# Nanobody substitutions against magnesium-protoporphyrin O-methyltransferase

The target is a bacterial magnesium-protoporphyrin O-methyltransferase.

Target sequence: MSKSQTFWDKASSNYDRTEERFEYIHSKSRENAKKYLNADAVVLDYGCGTGTTTCEFASLVKEIHALDTSSKMIELAKQKASVNASGNAHFVQTDIFDDRYERESFDVILAFNMLHTVENVREVMQRIHDLLKPEGKLISVTPCLKEKMSFWVNLQIQLVRLLTRTGVIPVAIRRLVSSELDDLMAKANFQTIEAEKIFKGASSYFVVANKR

Starting nanobody, numbered sequentially rather than by an antibody scheme: QVQLQESGGGLVQAGGSLRLSCAASGRTFSTNAMGWYRQAPGKEREFVATISPSGYAKYADSVKGRFTISRDNAKNTVYLQMNSLKPEDTAVYYCAAGGEDYSYVSRRGMKYMAYWGQGTQVTVSS

Co-folded model of the target and the binder:
């Protein structure tokens, strides 16, 4: 088990409380994404965490498949889904390179609050591109950690960065500006069709992109 | 003990139809992918069709448009309607069900099928 996977397992019990502190950004992001969903869509929720987005979107789509590398995140997500009685939301502890996922199979891939945490992001973007149907869309929400943020959010980010550099937190956290995310999308042959910065104490960058 | 039991095979002339059924027992598969595979004499087992828990299906190119997979979760049963049968469809047909976490439909998902039936013979004469 990687140090990154172990860290996210330990953090999972507080994950939903953290989302409550940023609920405006998360709620706005989910509302923006809904216009790209329909009852015929097959969706992949990449980095699903405790499954809040997965469970909310399940009733809007044909099927939603959710993955996360953290076993504790998936455990919590399955508990949340059992309360909601959703039959079309499926949670698996795995990564996006798992060969169970076939090329050109998904209408929409969601990457909410996770692209800034992966070390091999260029390979991940190419894999996302491969898994999308020709008319498929990537919808991402990414914290822009080099952009303006409140004092307390900035202190939390600097502490996490320090702990990552010392090896106490084994996860590489990428600090990005929105132009770096645009470059990443373009290099992976995505064409952005909607983009919005969402600010409440911190900035997140909401993007919808077609596979080119 | 988990058991998958196929039925409905037999001999049919080219152009005819057959309907295969696969009844599962020992556990419920309503949250798992299910599918049909076939093995012709002297050949390796090959993908025919899979179906997700919610009814989304994928087919091998050689059967698309002629075969239809369906499921009845209340009866724990999966079906394969085979129309316009050809001599090359002659094979033993196997029902399969995905393991604990496998609900995804894939043309290359055979290795994720944890449960298999004993097979039913389909013979198409011309």
């Amino acid at each position: 088990m990687s140090k990154s996977q172990t860290f996210w397992d330990k953090a999972s019990s507080n994950y939903d409380r953290t989302e409550e502190r940023f609920e405006y950004i998360h709620s706005k992001s989910r509302e923006n994404a809904k216009k790209y969903l329909n009852a015929d869509a097959v969706v992949l929720d990449y980095g699903c965490g405790t499954g809040t987005t997965t469970c909310e979107f399940a009733s809007l789509v044909k099927e939603i498949h959710a993955l996360d590398t953290s076993s504790k995140m998936i455990e919590l997500a399955k508990q949340k889904a059992s309360v909601n009685a959703s039959g079309n939301a499926h949670f698996v502890q795995t990564d996006i390179f798992d060969d169970r996922y076939e090329r050109e199979s998904f209408d929409v891939i969601l990457a909410f609050n996770m692209l800034h945490t992966v070390e091999n992001v260029r390979e991940v973007m190419q894999r996302i591109h491969d898994l999308l149907k020709p008319e498929g869309k990537l919808i991402s929400v990414t914290p822009c950690l080099k952009e303006k943020m409140s004092f307390w959010v900035n202190l939390q980010i600097q502490l996490v960065r320090l702990l990552t550099r010392t090896g106490v937190i084994p996860v590489a956290i990428r600090r990005l500006v929105s132009s770096e995310l645009d470059d990443l999308m373009a290099k992976a042959n995505f064409q952005t069709i909607e983009a919005e910065k969402i600010f409440k104490g911190a900035s997140s960058y909401f993007v919808v992109a077609n596979k080119r | 003990q988990v058991q998958l039991q196929e039925s409905g095979g037999g001999l049919v002339q080219a152009g005819g139809s057959l309907r295969l059924s696969c009844a599962a027992s020992g556990r419920t598969f309503s949250t798992n992918a299910m599918g049909w595979y076939r093995q012709a004499p002297g050949k390796e087992r090959e993908f025919v069709a899979t179906i997700s828990p919610s009814g989304y299906a994928k087919y091998a190119d050689s059967v698309k448009g002629r075969f239809t997979i369906s499921r009845d979760n209340a009866k724990n049963t999966v079906y394969l309607q085979m129309n316009s049968l050809k001599p090359e469809d002659t094979a033993v047909y196997y029902c399969a069900a995905g393991g604990e976490d496998y609900s995804y439909v894939s043309r290359r998902g055979m290795k994720y099928m944890a449960y298999w039936g004993q097979g039913t013979q389909v013979t198409v004469s011309s």

Every structure and effect described here comes from a computed prediction of the complex, and none has been checked by experiment.

## p.Ser106Ile

Q: The starting nanobody is the first template, the design that each mutant is built on and compared with. What does p.Ser106Ile do in its CDR3 loop?

A: The mutant underperforms in silico. Binder Ser106 hydrogen-bonds to target Glu102, whereas the isoleucine version cannot be placed reliably on the target. Either the missing hydroxyl or the added branched bulk could be responsible.

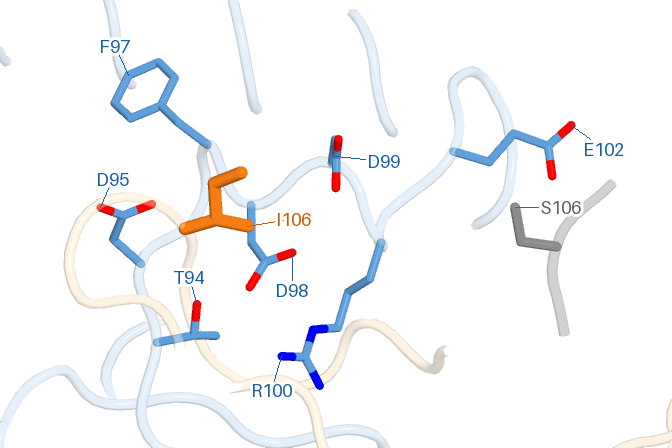
The p.Ser106Ile mutant is overlaid on the template's pose near target Asp99, Arg100 and Glu102, with the old side chain gray, the new one orange and target residues blue. Dashes in these pictures mark polar contacts in a single prediction; only those that persist from model to model count as bonds in the text.

## p.Tyr112Lys

Q: How does p.Tyr112Lys fare, trading a CDR3 ring for a positive charge?

A: It is predicted to destabilize the complex. Binder Tyr112 hydrogen-bonds to target Asp98, Asp99 and the backbone of Arg100, and also rests against Arg100. With lysine, no convincing arrangement emerges. A flexible amine might suit the aspartates, but apparently cannot replace a ring that both packs and positions a hydroxyl.

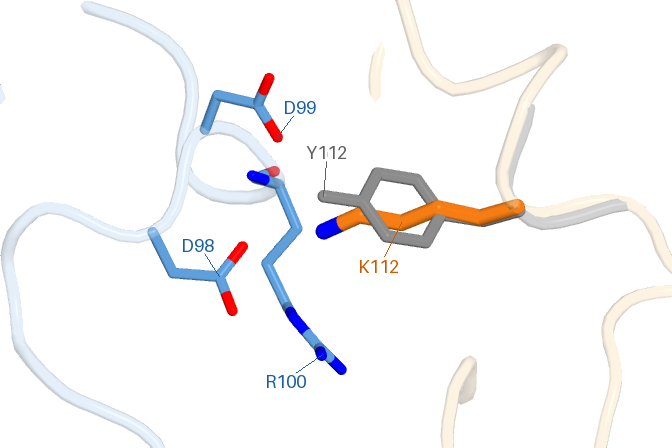
An overlay on the template's pose shows p.Tyr112Lys beside target Asp98, Asp99 and Arg100.

## p.Tyr104Phe + p.Ser106Gly

Q: What happens when p.Tyr104Phe + p.Ser106Gly removes two hydroxyls from CDR3?

A: The pair outperforms the template in silico and replaces it. Binder Phe104 still nestles against target His65, Arg100, Tyr101, Ser105 and Phe106, without tyrosine's hydrogen bonds to Ser105 and the Glu102 backbone. Binder Gly106 only grazes Glu102, where serine makes a hydrogen bond.

Elsewhere, binder Tyr56 meets target Glu63, and binder Arg108 gains packing and a backbone hydrogen bond with target Glu102, which loses its salt bridge to binder Lys58. The ring at 104 seems to matter more than its hydroxyl, though neither substitution can be credited alone.

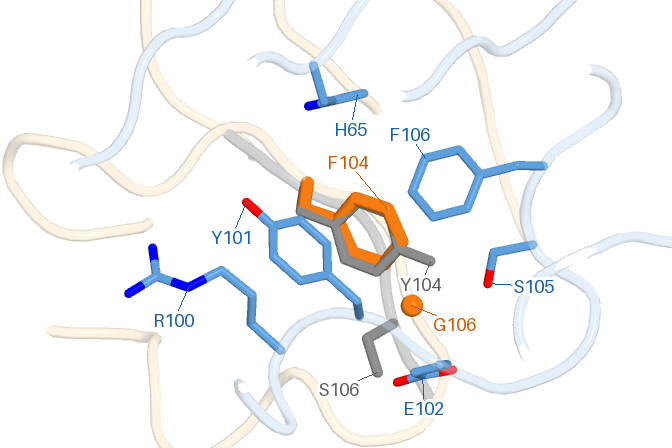
The substitutions p.Tyr104Phe + p.Ser106Gly appear among target His65, Arg100, Tyr101, Glu102, Ser105 and Phe106.

## p.Val105Pro

Q: What is the effect of p.Val105Pro, between those two CDR3 positions?

A: It is expected to help, and joins the template. Neither valine nor proline holds a lasting contact with the target. Binder Lys58 regains its salt bridge to target Glu102, while packing is lost between binder Phe104 and target Arg100, and between binder Arg108 and Glu102. Proline restricts backbone rotation, so it may favor a useful loop shape.

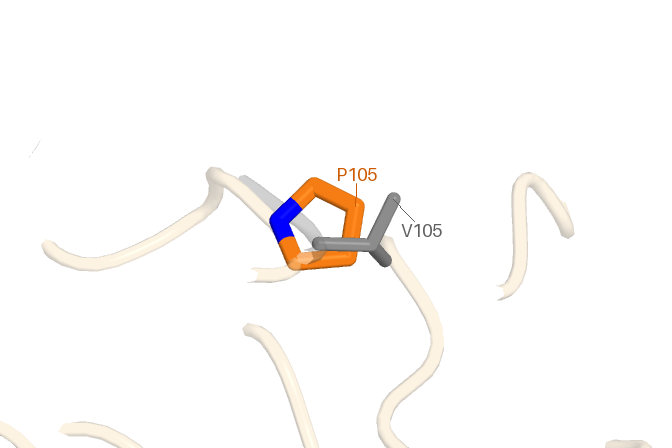
The p.Val105Pro site is shown with no target residue close enough to draw.

## p.Ser54Trp + p.Phe104Ser

Q: With p.Ser54Trp + p.Phe104Ser, CDR2 gains an aromatic side chain and CDR3 gives one up. What follows?

A: The mutant underperforms by a wide margin in silico and has no dependable placement. In the template, binder Ser54 touches and hydrogen-bonds to target Glu63, while binder Phe104 lies against target His65, Tyr101, Ser105 and Phe106. Crowding at the first site, a gap at the second, or both could explain the result.

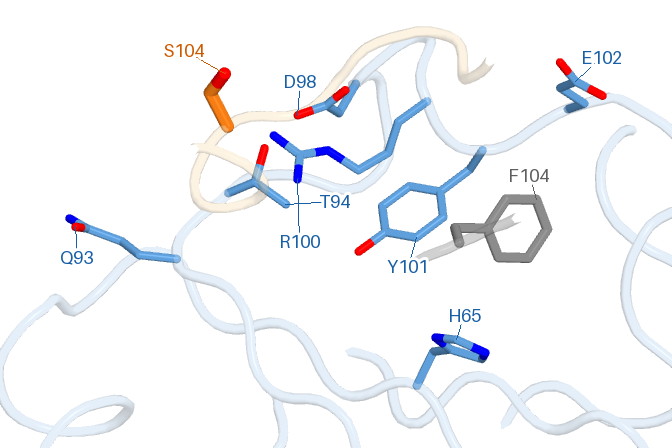
Laid onto the template's pose, p.Phe104Ser is shown near target His65, Arg100, Tyr101 and Glu102.

## p.Gly106Asp

Q: How does CDR3 respond to the acidic side chain of p.Gly106Asp?

A: Strong destabilization of the complex is predicted. Binder Gly106 just brushes target Glu102, and with aspartate the nanobody's position becomes uncertain. Repulsion between the acids is plausible. Since uncharged isoleucine also fares poorly here, limited room or backbone strain may contribute.

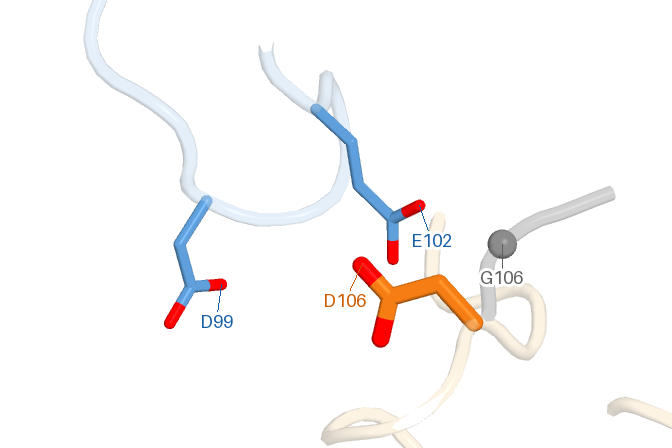
The p.Gly106Asp mutant is superimposed on the template's pose beside target Asp99 and Glu102.

## p.Tyr102Gln

Q: Does p.Tyr102Gln, which swaps a CDR3 ring for an amide, make a difference?

A: It is expected to hurt considerably. Binder Tyr102 makes only glancing contact with target Arg100, yet the glutamine mutant finds no credible fit. The contacts do not explain so large an effect; perhaps the ring supports the loop itself.

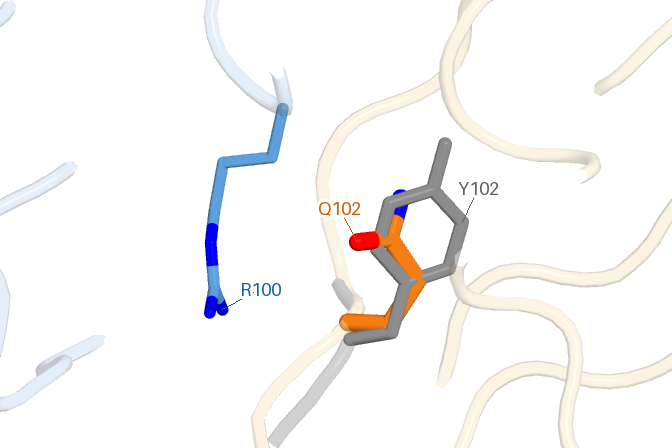
The p.Tyr102Gln substitution is drawn with target Arg100.

## p.Ser52Thr + p.Tyr112His

Q: What comes of p.Ser52Thr + p.Tyr112His, in CDR2 and CDR3 respectively?

A: The mutant performs about the same in silico, so the template stays. Binder Thr52 keeps serine's hydrogen bond to target Glu63 and adds packing there. Binder His112 still bonds to target Asp99 and leans on Arg100, but lacks tyrosine's bonds to Asp98 and the Arg100 backbone.

Target Arg100 also gains a backbone hydrogen bond from binder Asp101 and packing from binder Phe104. Meanwhile, binder Ser54 stops packing against Glu63, and binder Lys58 loses its salt bridge. Both substitutions may be mild, or their effects may cancel.

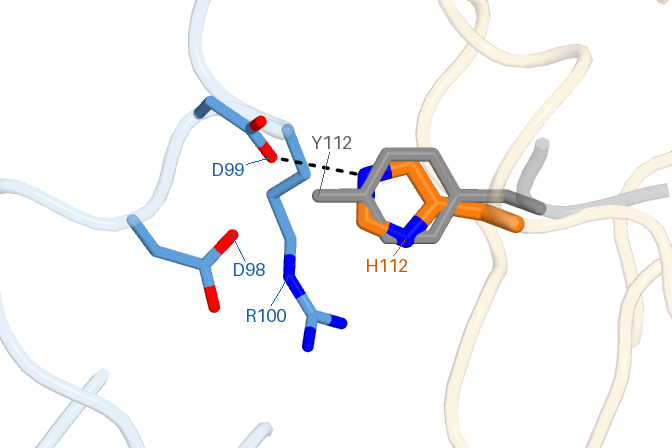
Target Asp98, Asp99 and Arg100 are shown around p.Tyr112His.

## p.Ser54His

Q: What does an imidazole ring do in CDR2, introduced by p.Ser54His?

A: It is predicted to destabilize the complex greatly. Binder Ser54 sits against target Glu63 and hydrogen-bonds to it, while histidine leaves the binding geometry unresolved. Histidine can form hydrogen bonds too, so its size or shape is the likelier obstacle.

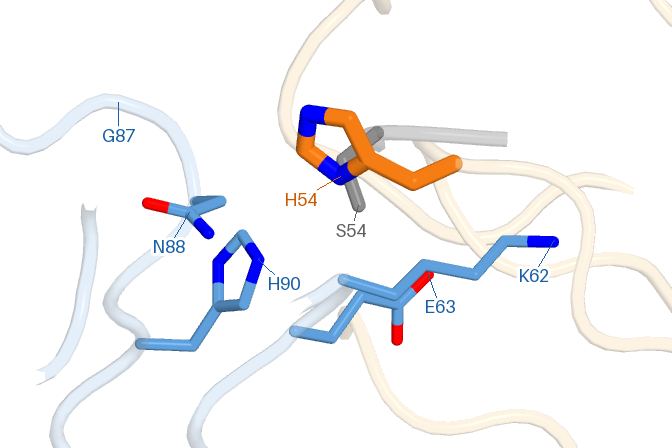
The p.Ser54His site appears with target Lys62, Glu63, Asn88 and His90.

## p.Asp101Phe

Q: How does p.Asp101Phe fare, turning a CDR3 acid into a hydrophobic ring?

A: This mutant badly underperforms in silico. Binder Asp101 forms a salt bridge with target Lys78, and the phenylalanine version yields no trustworthy complex. A nonpolar ring cannot pair with lysine's charge, which probably accounts for part of the loss.

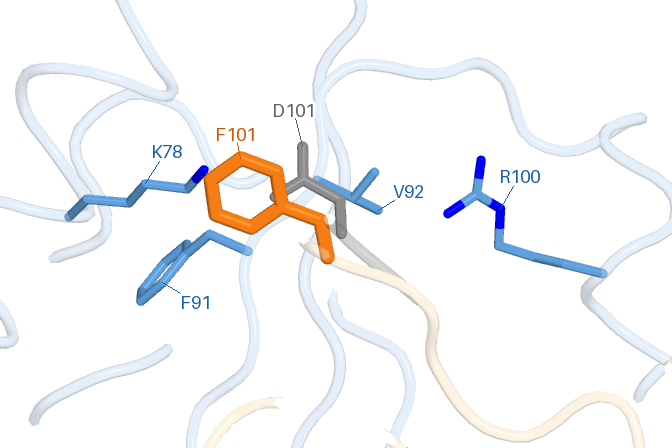
Overlaid on the template's pose, p.Asp101Phe lies near target Lys78, Phe91, Val92 and Arg100.

## p.Tyr56Trp

Q: What happens when p.Tyr56Trp enlarges an aromatic side chain in CDR2?

A: It is predicted to stabilize the complex greatly, and this mutant becomes the template. Binder Tyr56 lies against target Val42, Lys62 and Glu63, whereas Trp56 covers Val42, Glu63 and Ser105. Binder Phe104 also picks up contact with target Arg100 and Glu102. The broader indole plausibly fits this surface better and helps seat CDR3.

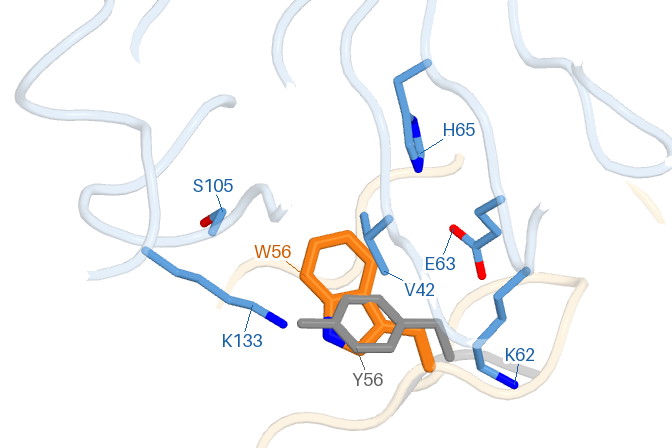
The p.Tyr56Trp substitution is shown with target Val42, Lys62, Glu63 and Ser105.

## p.Lys58Arg

Q: Does p.Lys58Arg matter, given that it keeps the positive charge in CDR2?

A: It is expected to help and is carried forward. Binder Arg58 retains the salt bridge to target Glu102 but drops lysine's hydrogen bond to target Ser105. Binder Ser54 gains a hydrogen bond to target His90, and binder Asp101 adds packing with target Val92 and a backbone hydrogen bond to target Arg100. Arginine's longer reach may preserve the charge pair while letting both loops settle.

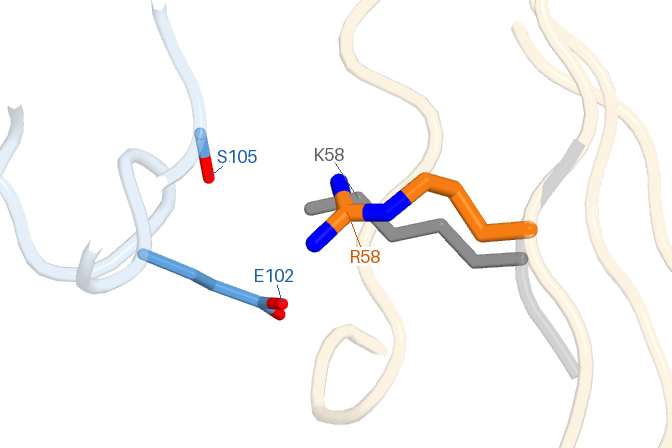
Target Glu102 and Ser105 are drawn beside p.Lys58Arg.

## p.Trp56Tyr

Q: With binder Arg58 in place, what does p.Trp56Tyr do by restoring the original CDR2 ring?

A: The reversal underperforms sharply in silico. In this template, binder Trp56 spans target Val42, Lys62, Glu63 and Ser105; with tyrosine, the nanobody has no clear placement. That supports a preference for the larger ring, although the contacts do not explain why earlier tyrosine designs find a pose and this one does not.

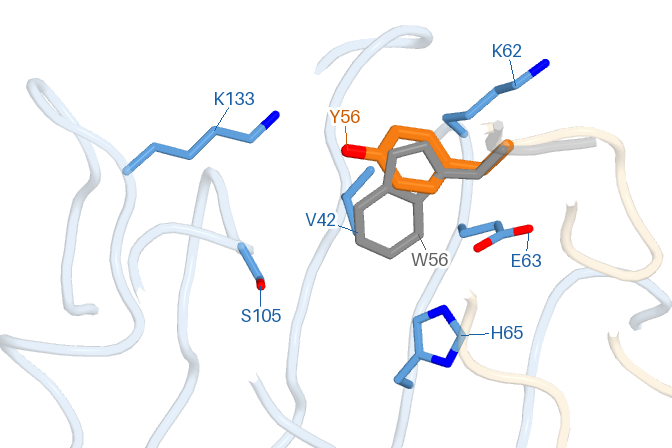
The p.Trp56Tyr site is pictured with target Val42, Lys62, Glu63 and Ser105.

## p.Tyr102Leu

Q: How does p.Tyr102Leu fare, with an aliphatic side chain in this part of CDR3?

A: A large destabilization is predicted. Binder Tyr102 scarcely reaches target Arg100, yet leucine leaves the complex poorly defined. Neither polar glutamine nor hydrophobic leucine stands in for tyrosine, suggesting a structural role that its target contacts do not reveal.

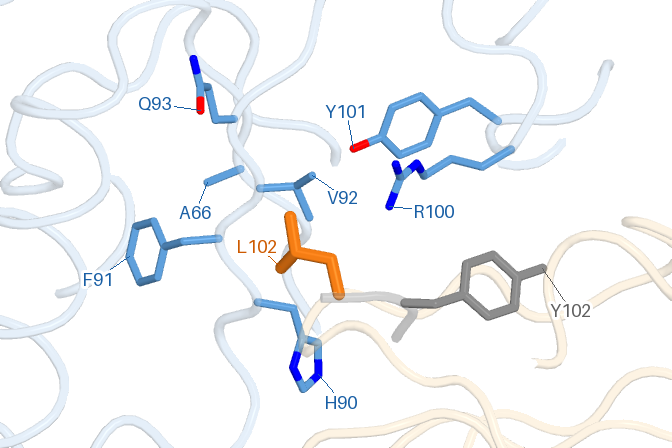
An overlay on the template's pose places p.Tyr102Leu near target His90, Val92, Arg100 and Tyr101.

## p.Ser103Leu + p.Arg107Asn

Q: What results from p.Ser103Leu + p.Arg107Asn, both in CDR3?

A: Together they are expected to hurt severely. Binder Ser103 rests on target His90, and binder Arg107 hydrogen-bonds through its backbone to target Glu102; the mutant cannot be positioned with confidence. Leucine's branching or the loss of positive charge near Glu102 might matter, but their effects cannot be separated.

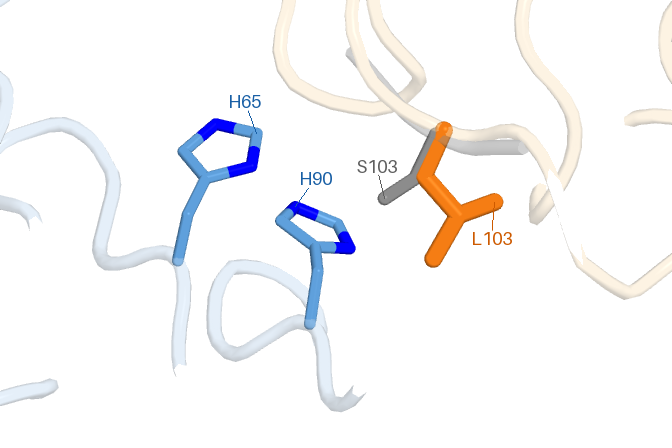
The p.Ser103Leu substitution appears beside target His65 and His90.

## p.Ser103Lys

Q: What about p.Ser103Lys, which puts a long, charged side chain in CDR3?

A: It is roughly neutral in silico and is not adopted. Binder Lys103 keeps serine's contact with target His90 and extends to target Val92. The position evidently has room for a flexible chain, but added contact need not improve predicted binding.

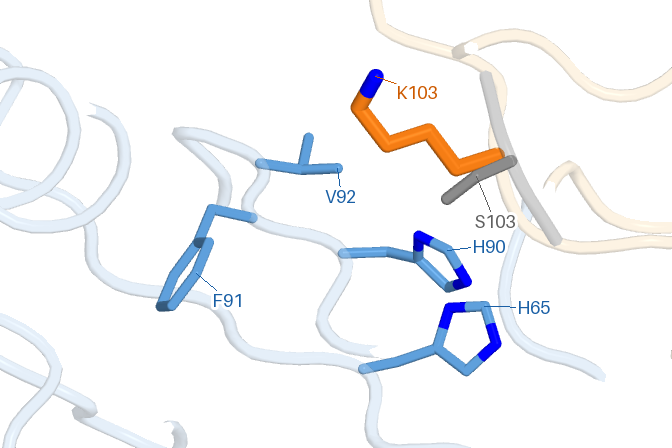
Target His65, His90, Phe91 and Val92 are shown around p.Ser103Lys.

## p.Ser52Arg

Q: How does p.Ser52Arg fare, adding a positive charge to CDR2?

A: It is predicted to destabilize the complex markedly. Binder Ser52 hydrogen-bonds to target Glu63, and the arginine mutant adopts no reliable pose. Although arginine could pair with glutamate, it is probably too long for a spot that serine already reaches across.

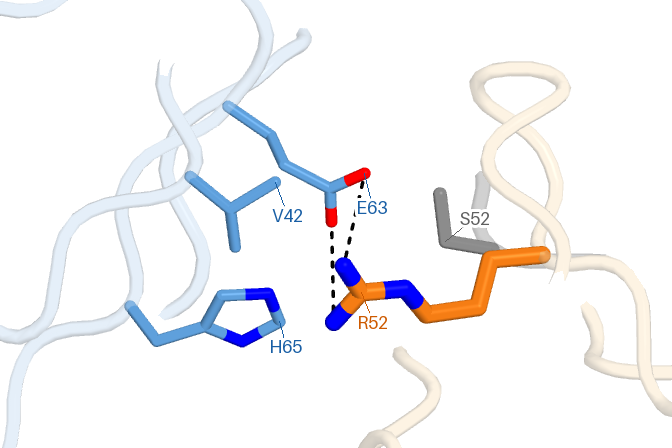
The p.Ser52Arg site is drawn with target Val42, Glu63 and His65.

## p.Ser54Ala

Q: What happens when p.Ser54Ala removes a hydroxyl from CDR2?

A: The mutant underperforms heavily in silico. Binder Ala54 still touches target Glu63 and Asn88 but cannot make serine's hydrogen bond to target His90, and binder Asp101 loses contact with target Val92. Taken with the histidine result, this suggests that the position needs both small size and a hydrogen-bonding group.

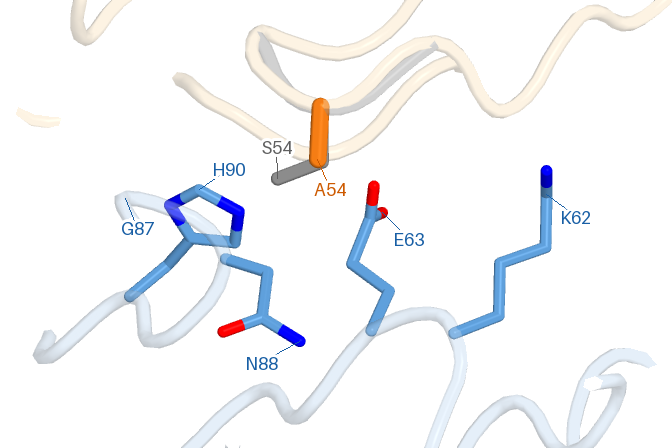
The p.Ser54Ala substitution is shown among target Lys62, Glu63, Asn88 and His90.

## The resulting design and what the target favors

The best design carries p.Tyr56Trp + p.Lys58Arg + p.Tyr104Phe + p.Val105Pro + p.Ser106Gly. It far outperforms the starting nanobody in silico, and its interface is predicted with confidence.

Final sequence: QVQLQESGGGLVQAGGSLRLSCAASGRTFSTNAMGWYRQAPGKEREFVATISPSGWARYADSVKGRFTISRDNAKNTVYLQMNSLKPEDTAVYYCAAGGEDYSFPGRRGMKYMAYWGQGTQVTVSS

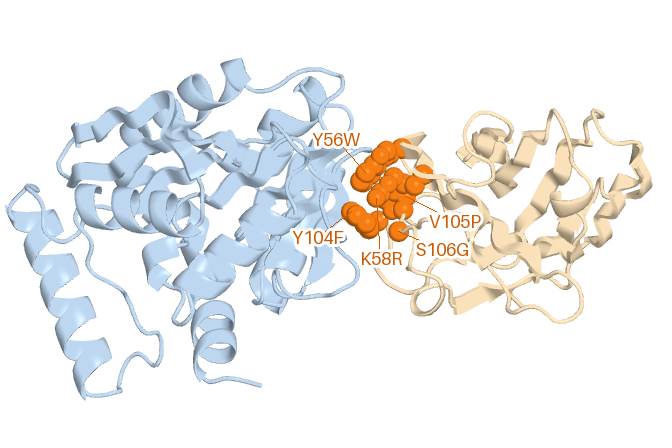
The whole final complex shows the target in pale blue and the binder in pale orange, with side chains that differ from the start as orange spheres.

The predictions favor two aromatic anchors on the binder. Tryptophan at 56 covers target Val42, Lys62, Glu63 and Ser105, while phenylalanine at 104 fills the patch around target His65, Tyr101 and Phe106.

Around these, they favor matched charges: binder Arg58 with target Glu102, and binder Asp101 with target Lys78. Binder Lys111 also pairs with target Asp99, though no mutant tests it. Small hydroxyl side chains suit binder positions 52 and 54, facing target Glu63 and His90, and a hydrogen-bonding ring suits binder position 112, beside target Asp99 and Arg100.

Within the binder's CDR3, the predictions favor Tyr102, Pro105 and a very small residue at 106 despite little direct contact. These may shape the loop, whose backbone at 107 and 108 bonds to target Glu102. Binder position 103 tolerates lysine without benefit.

They disfavor arginine at binder position 52, histidine or alanine at 54, a return to tyrosine at 56, phenylalanine at 101, glutamine or leucine at 102, isoleucine or aspartate at 106, and lysine at 112. On this surface, a complementary charge is expected to help only where the side chain also fits.